Designing a minibinder against an Aerococcus GNAT family acetyltransferase

Target, a GNAT family acetyltransferase from Aerococcus (possibly one domain of it): MVYFCRDQAGQLIGFAALLLEDIISNAYFGPFLSTVYVNPSCRKQGFSYQLVNEIELFAKHIGYTKIYTITQHVGLYEKMNYHFFCQGVDDMGRDVRVLEKNLSIDK

Starting minibinder: MILTEELKKELEKKPPVGEALIRLLERVERNIENGLFMLSFSASKNRFIINGKNVTIYGLDTSGSPEEFIEQLLDEVRKVLQ

Predicted complex (target, then binder):
Amino acid sequence: MVYFCRDQAGQLIGFAALLLEDIISNAYFGPFLSTVYVNPSCRKQGFSYQLVNEIELFAKHIGYTKIYTITQHVGLYEKMNYHFFCQGVDDMGRDVRVLEKNLSIDK
Amino acid sequence: MILTEELKKELEKKPPVGEALIRLLERVERNIENGLFMLSFSASKNRFIINGKNVTIYGLDTSGSPEEFIEQLLDEVRKVLQ
């Protein structure tokens, strides 16, 4: 699934995806919140938070109890109640952090 | 093939959004090639007021074929190039 955010003029603000596979090979877990993007001029205004929330609601609606993201950021997803799950290595050999969020808690 | 060389070259001309779209298309293509496409739901569309700005957040329709989903995705990407 891919989500887009546009303003009233139809200009792109951002997008994000829910994917079954991301950049970690042989992962036994999923789905993944992936490719979260917000245009630089629109950052830090809550657009990424709302995009992430829509993805999480969709994942919950289709029956997932957990969602994952792969990131090198510290602090960003933790503010959205993501927690450290494991350390991994991506397709390019880089060290990455895998974070997990429990979708069955928020009601 | 979702990400043709022609499309990639056009997206590379529009950083940073073009680079982010290239990553999106690469990952979507890999998921579909690995048989990881989900037939789930019709398109959703919601309106929000975020930081005083009216916006629409919408998900693409996945109730049809993978080819129909790809067409919708490419249509959204082409809007960025216009």
């Amino acid at each position: 699934m891919v989500y887009f955010c546009r303003d009233q003029a139809g200009q792109l603000i951002g997008f994000a995806a829910l994917l079954l596979e991301d950049i970690i090979s042989n992962a036994y877990f999923g789905p993944f919140l992936s490719t979260v993007y917000v245009n630089p001029s629109c950052r830090k205004q809550g657009f990424s938070y709302q995009l992430v929330n829509e993805i999480e609601l969709f994942a919950k609606h289709i029956g997932y109890t957990k969602i994952y993201t792969i990131t090198q950021h510290v602090g960003l997803y933790e503010k959205m109640n993501y927690h450290f799950f494991c350390q991994g290595v991506d397709d390019m050999g880089r060290d990455v952090r895998v974070l997990e969020k429990n979708l069955s808690i928020d009601k | 093939m979702i990400l043709t060389e022609e499309l990639k070259k056009e997206l590379e001309k529009k950083p940073p959004v073009g680079e982010a779209l290239i990553r999106l298309l690469e990952r979507v293509e890999r998921n579909i090639e690995n048989g990881l496409f989900m037939l789930s739901f019709s398109a959703s569309k919601n309106r929000f007021i975020i930081n005083g700005k009216n916006v629409t957040i919408y998900g693409l329709d996945t109730s049809g074929s993978p080819e129909e989903f790809i067409e919708q995705l490419l249509d959204e990407v082409r809007k960025v190039l216009q």

All structures and binding effects described here were computed, and none were measured.

1. The first candidate changed the binder's M to F at position 38 and P to V at position 66. It was predicted to bind the target better. In its loop, M38 had touched the target's L20 and I62; F38 also reached M1, L18, L19 and Y64. A broad aromatic ring plausibly filled this hydrophobic patch more fully. Position 66, in helix 3, made no lasting target contact either way, although an effect on the fold could not be excluded. Both changes were carried forward as the running best.

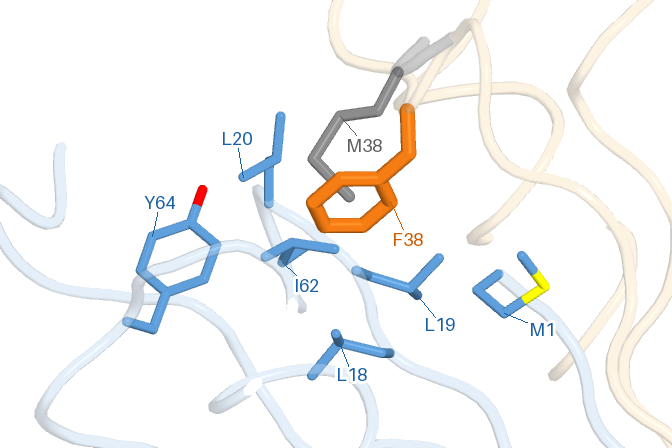
M to F at binder position 38, with the old side chain gray, the new one orange, and target residues M1, L18, L19, L20, I62 and Y64 blue. Throughout, dashed lines are the polar contacts of just the one model drawn; the text follows the consensus of the predictions, so the two can differ.

2. With R to F at position 23 and G to E at position 59, the binder was predicted to bind less strongly than the running best. Position 23, in helix 2, only grazed the target's T35 before and after. In strand 2, E59 gained contact with the target's M1 and Y3, hydrogen bonding to the latter, but binder F41 lost target F58 and I62. The new polar contact may not have repaid that lost hydrophobic packing.

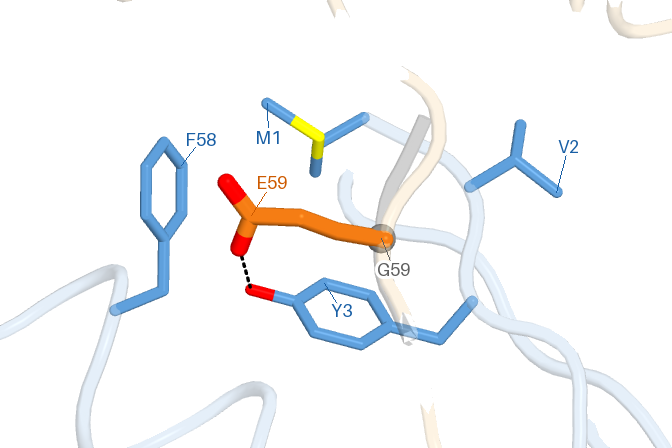
G to E at position 59, with target M1, V2, Y3 and F58.

3. Changing L to F at position 21 and F to Y at position 48 left predicted binding about unchanged. In helix 2, F21 extended beyond the target's F15 to F4 and L12. In strand 1, Y48 stayed against target Q50 and E54 and added a hydrogen bond to E54. Binder F38 and L73 gave up some contacts, perhaps offsetting these gains, and neither change was kept.

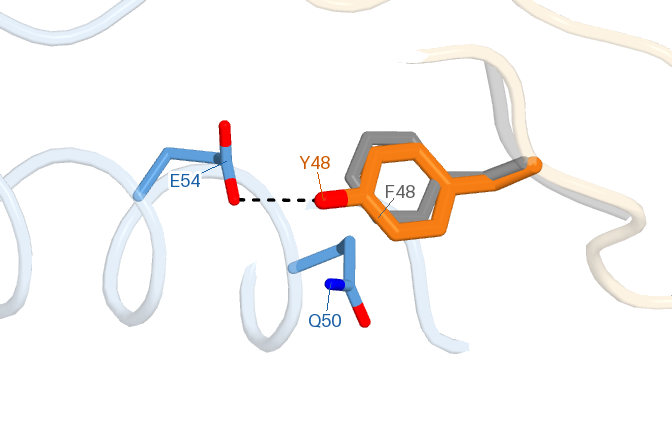
F to Y at position 48, with target Q50 and E54.

4. The variant with F to E at position 48 and L to Y at position 60 probably bound worse, according to the prediction. E48 replaced a ring lying against the target's Q50 and E54 with a negative charge near E54, a likely source of repulsion. Y60 preserved the loop's backbone hydrogen bonding to target V2 and its contact with F4, though its bulk may also have contributed to the decline.

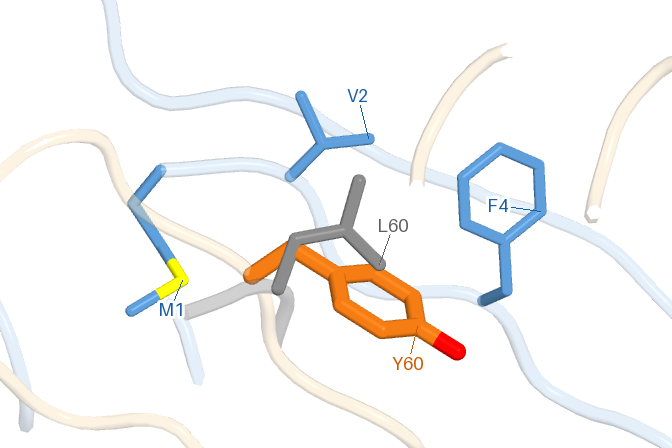
L to Y at position 60, with target M1, V2 and F4.

5. P to I at position 16, together with N to G at position 54, gave far weaker predicted binding than the running best. P16 in helix 2 had rested against the target's P40, and N54 in strand 2 against Q8. The variant could not be placed reliably, so its contacts were unknown. Losing proline and introducing glycine can both loosen a backbone, which offered one possible explanation.

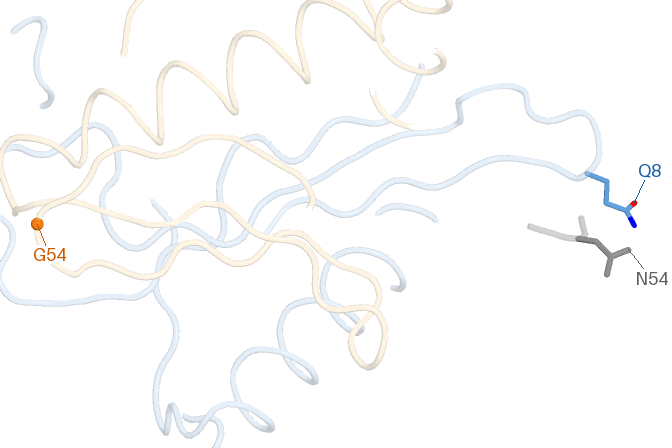
N to G at position 54, with the variant laid onto the earlier design's pose beside target Q8.

6. Y to I at position 58 and G to A at position 59 made for an essentially unchanged binder in the prediction. I58 kept the backbone pairing and side-chain contact with the target's F4 but lost tyrosine's packing and hydrogen bond with R6. The methyl group of A59 settled against target M1 and Y3, which glycine had only brushed. Gain and loss may have balanced, or both may have mattered little. The running best stayed.

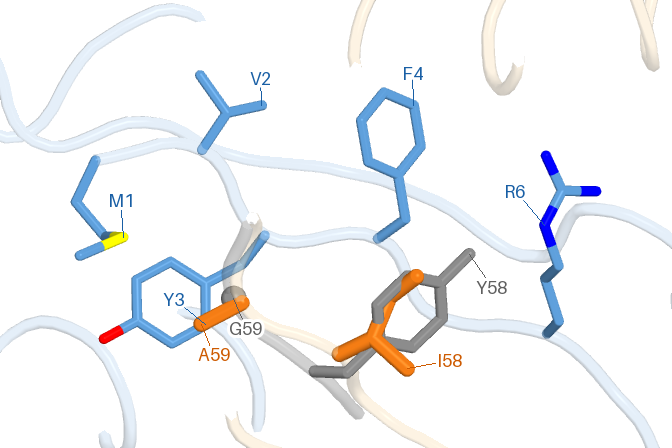
Y to I at position 58 and G to A at position 59, with target M1, V2, Y3, F4 and R6.

7. The candidate with L to I at position 24 and I to E at position 57 was predicted to bind far worse. L24 in helix 2 had met the target's V2, F15 and T35, while I57 in strand 2 had sat among C5, Q50, L51 and E54. No dependable model of the new complex emerged. Burying a carboxylate near target E54 would likely be costly, though isoleucine's branching might also have fitted the helix poorly.

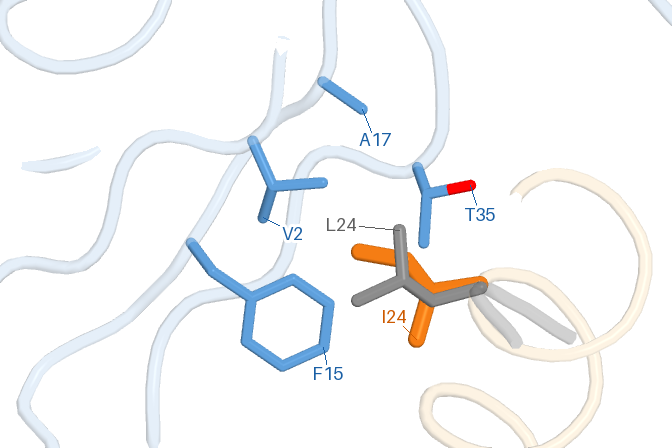
L to I at position 24, with target V2, F15, A17 and T35.

8. With L to M at position 36 and Y to F at position 58, the binder seemed, as modelled, to bind about as strongly as the running best. Loop residue M36 covered the target's L20 and E21 just as leucine had. F58 retained the contacts with target F4 and R6, apart from the hydrogen bond to R6. As in candidate 6, that bond appeared dispensable. Neither change was adopted.

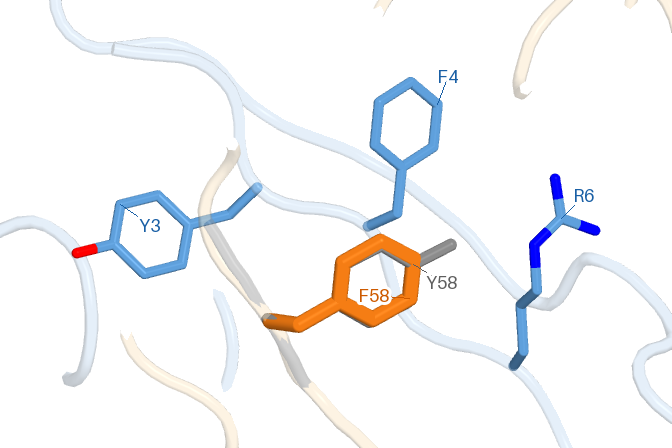
Y to F at position 58, with target Y3, F4 and R6.

9. V to M at position 17 and V to Q at position 55 made for a worse predicted binder. In helix 2, M17 kept its hold on the target's Y37 and reached L12. In strand 2, Q55 occupied valine's place against target C5, I13 and F47, while binder I50 lost G46 and Q50. A longer, polar side chain probably suited this hydrophobic site poorly, though the two changes were not separated.

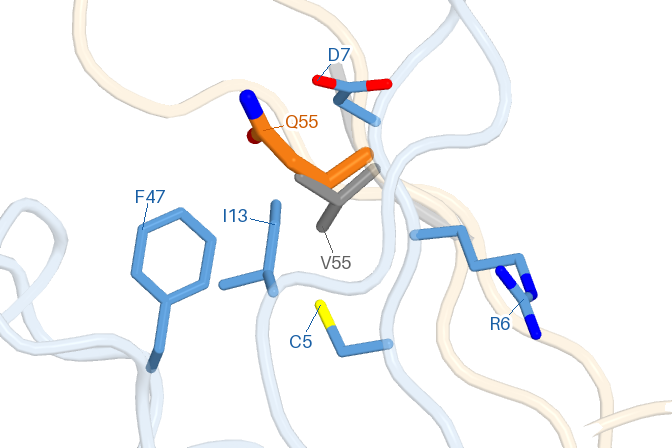
V to Q at position 55, with target C5, R6, D7, I13 and F47.

10. The variant with L to F at position 60 and E to T at position 76 was expected to bind far worse. F60 kept leucine's contacts with the target's V2 and F4. In helix 3, T76 still touched F4 but could not form glutamate's salt bridge with target R6, and binder Y58 lost its packing against F4. The missing charge pair was a plausible cause, as was crowding, since both candidates with a ring at position 60 fared poorly.

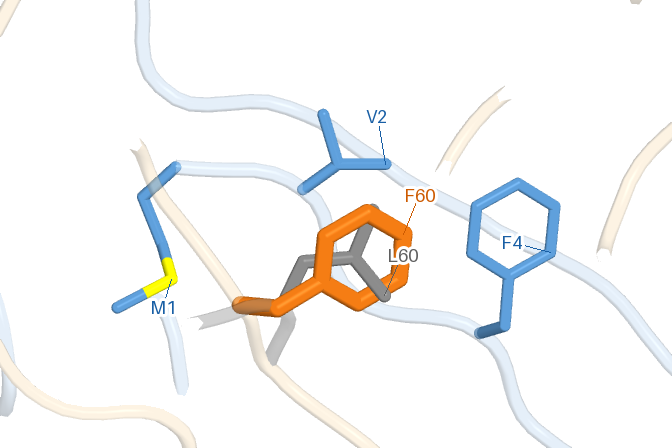
L to F at position 60, with target M1, V2 and F4.

11. Changing N to K at position 34 and A to G at position 43 gave stronger predicted binding than the running best. In helix 2, N34 had hydrogen bonded to the target's E21; K34 lay along it and formed a salt bridge. Loop residue G43 only skimmed target M1 and Y3, but neighbouring binder S44 gained a backbone hydrogen bond to Y3. Charge pairing, a more accommodating loop, or both could have helped. Both changes entered the running best.

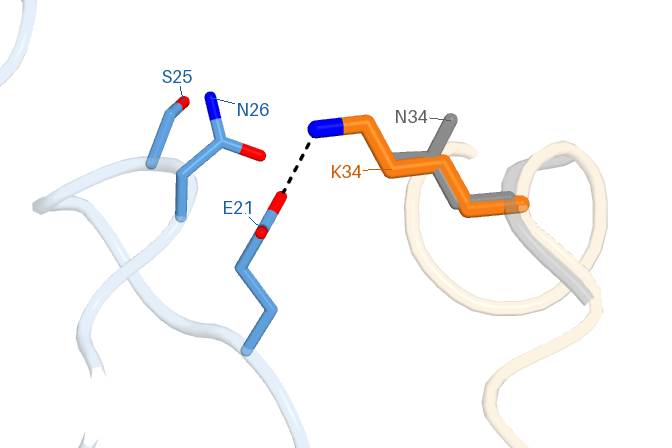
N to K at position 34, with target E21, S25 and N26.

12. A to F at position 20 and I to Q at position 50 made for a worse binder in the prediction. In helix 2, F20 touched the target's F15 and Y37 as alanine had, but binder P16 and V17 lost interactions with Y37, suggesting crowding. In strand 1, Q50 kept target F47 but exchanged isoleucine's packing against target G46 and Q50 for a hydrogen bond to the Q45 backbone, possibly a poor trade.

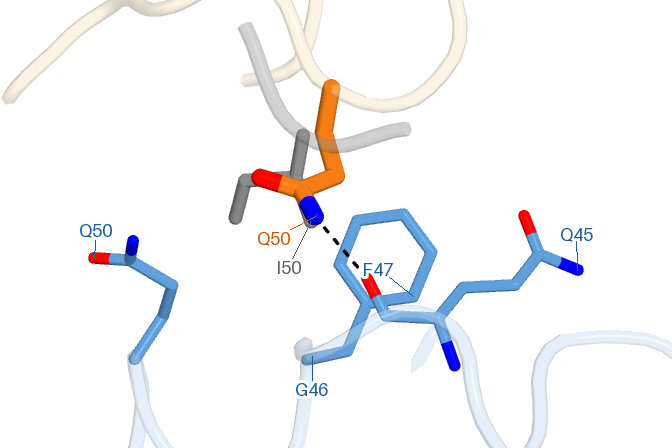
I to Q at position 50, with target Q45, G46, F47 and Q50.

13. The candidate with N to K at position 46 and N to P at position 54 was predicted to bind about equally well. In strand 1, K46 turned a hydrogen bond with the target's E54 into a salt bridge, while P54 still touched target Q8. Binder S44 lost its hydrogen bonds to Y3, perhaps cancelling any gain. An added charge pair thus did not guarantee progress, and neither change was kept.

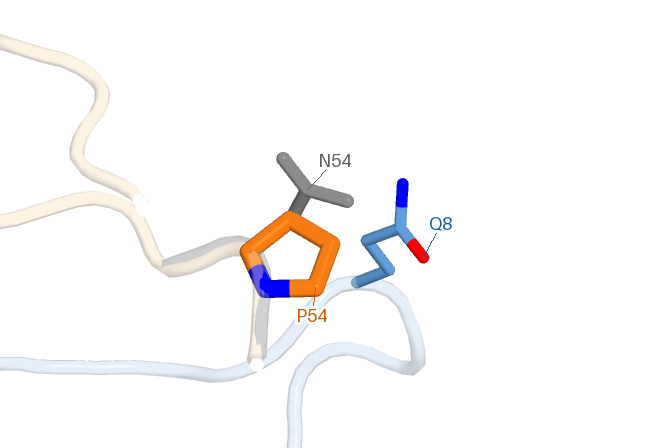
N to P at position 54, with target Q8.

14. With G to F at position 43 and N to A at position 51, the binder was expected to bind less strongly than the running best. The ring of F43 found almost nothing to touch, only grazing the target's Y3, and binder S44 lost its backbone bond there. Loop residue A51 stayed against target Q45 but could not hydrogen bond to it. Binder K53 also lost its salt bridge with D7. Together these polar losses may have explained the decline.

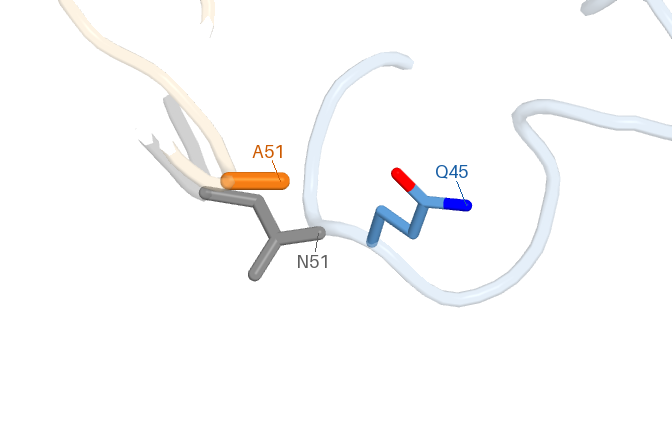
N to A at position 51, with target Q45.

15. F to Y at position 41 and T to E at position 56 left the binder about unchanged in predicted strength. Loop residue Y41 lay against the target's F58 and I62, as phenylalanine had. In strand 2, E56 preserved the backbone pairing with target R6 but formed no salt bridge with it. The running best was retained.

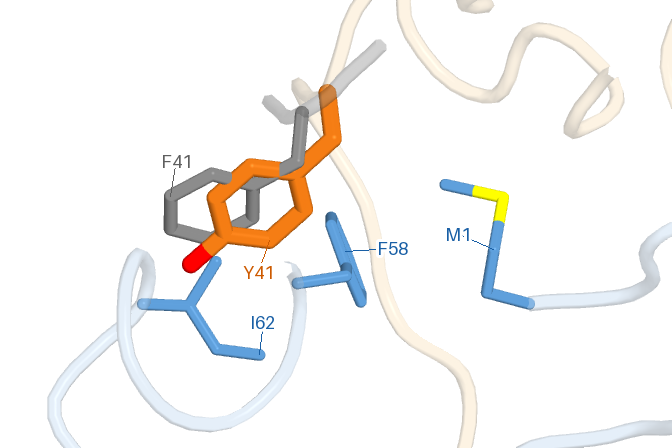
F to Y at position 41, with target M1, F58 and I62.

16. The variant with P to V at position 16 and V to M at position 55 probably bound worse, by prediction. V16 kept proline's contacts with the target's Y37 and P40, but binder V17 lost its backbone bond to Y37. M55 remained against target C5, I13 and F47, trading R6 for Q50, while binder K53 lost its salt bridge with D7. Either change could have disturbed its neighbours, and both positions had already featured in weaker candidates.

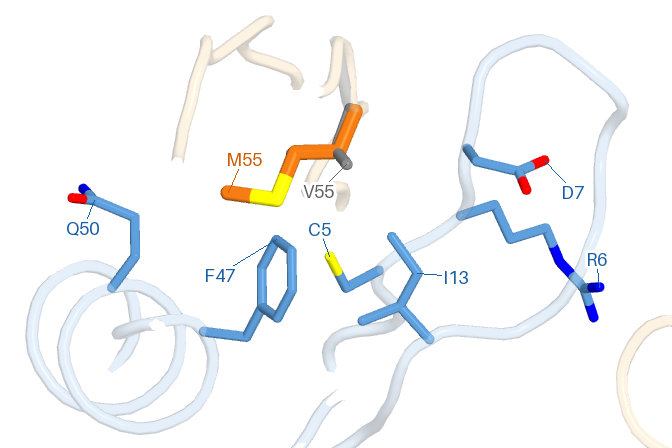
V to M at position 55, with target C5, R6, D7, I13, F47 and Q50.

17. F to Y at position 41, paired with T to I at position 56, gave predicted binding about as strong as the running best. Y41 again met the target's F58 and I62. I56 kept the backbone pairing with target R6 and added side-chain contact. Since threonine, glutamate and isoleucine performed alike, the backbone probably mattered most here. Neither change was kept.

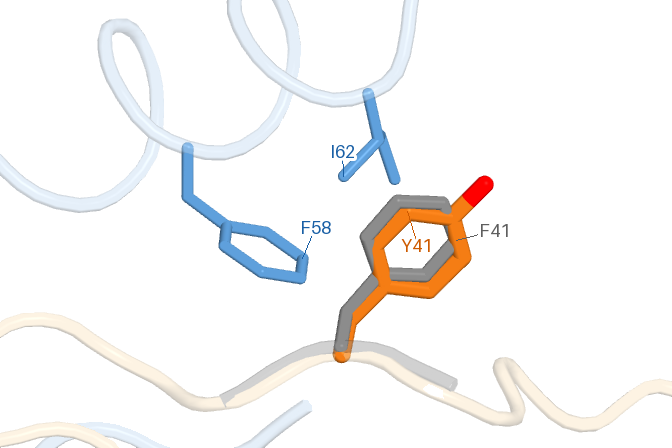
F to Y at position 41, with target F58 and I62.

The best design overall was candidate 11, predicted to bind better than the start and with a confidently modelled interface. It carried N to K at position 34, M to F at position 38, A to G at position 43 and P to V at position 66.

Final minibinder: MILTEELKKELEKKPPVGEALIRLLERVERNIEKGLFFLSFSGSKNRFIINGKNVTIYGLDTSGSVEEFIEQLLDEVRKVLQ

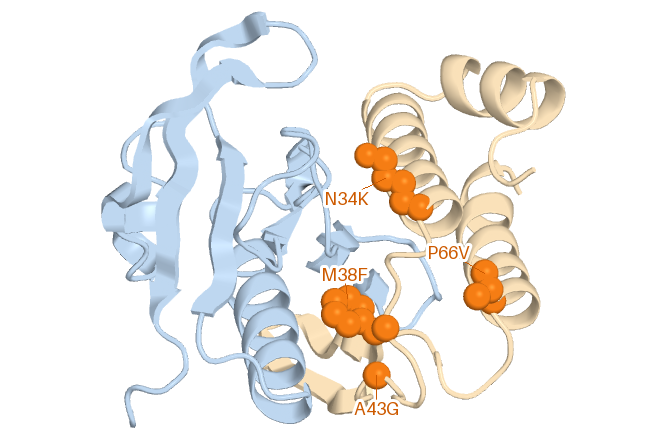
The final complex, with the target pale blue, the binder pale orange, and side chains that differ from the start as orange spheres.

Because changes came in pairs, the preferences at single positions remained inferences. The predictions favored a binder whose backbone at positions 56, 58 and 60 paired with the target's R6, F4 and V2. Around this pairing they favored aliphatic side chains: binder I50 and V55 against target F47, I57 against C5, and L60 against F4. Helix 2 covered target F15, Y37 and P40 with P16, V17, a small A20, L21 and L24. Aromatic rings suited binder position 38, by target L18, L20, I62 and Y64, position 41, by F58 and I62, and position 48, by Q50 and E54.

Among polar contacts, the predictions favored binder K34 opposite target E21, E76 opposite R6, and N51 beside Q45, along with glycine in the loop at binder position 43. Positions 36, 56 and 58 tolerated the alternatives tried. The predictions argued against acidic residues at binder positions 48 and 57, near target E54, and against glutamine at 50 or a longer side chain at 55. They also disfavored designs with rings at 20, 43 or 60, or without proline at 16.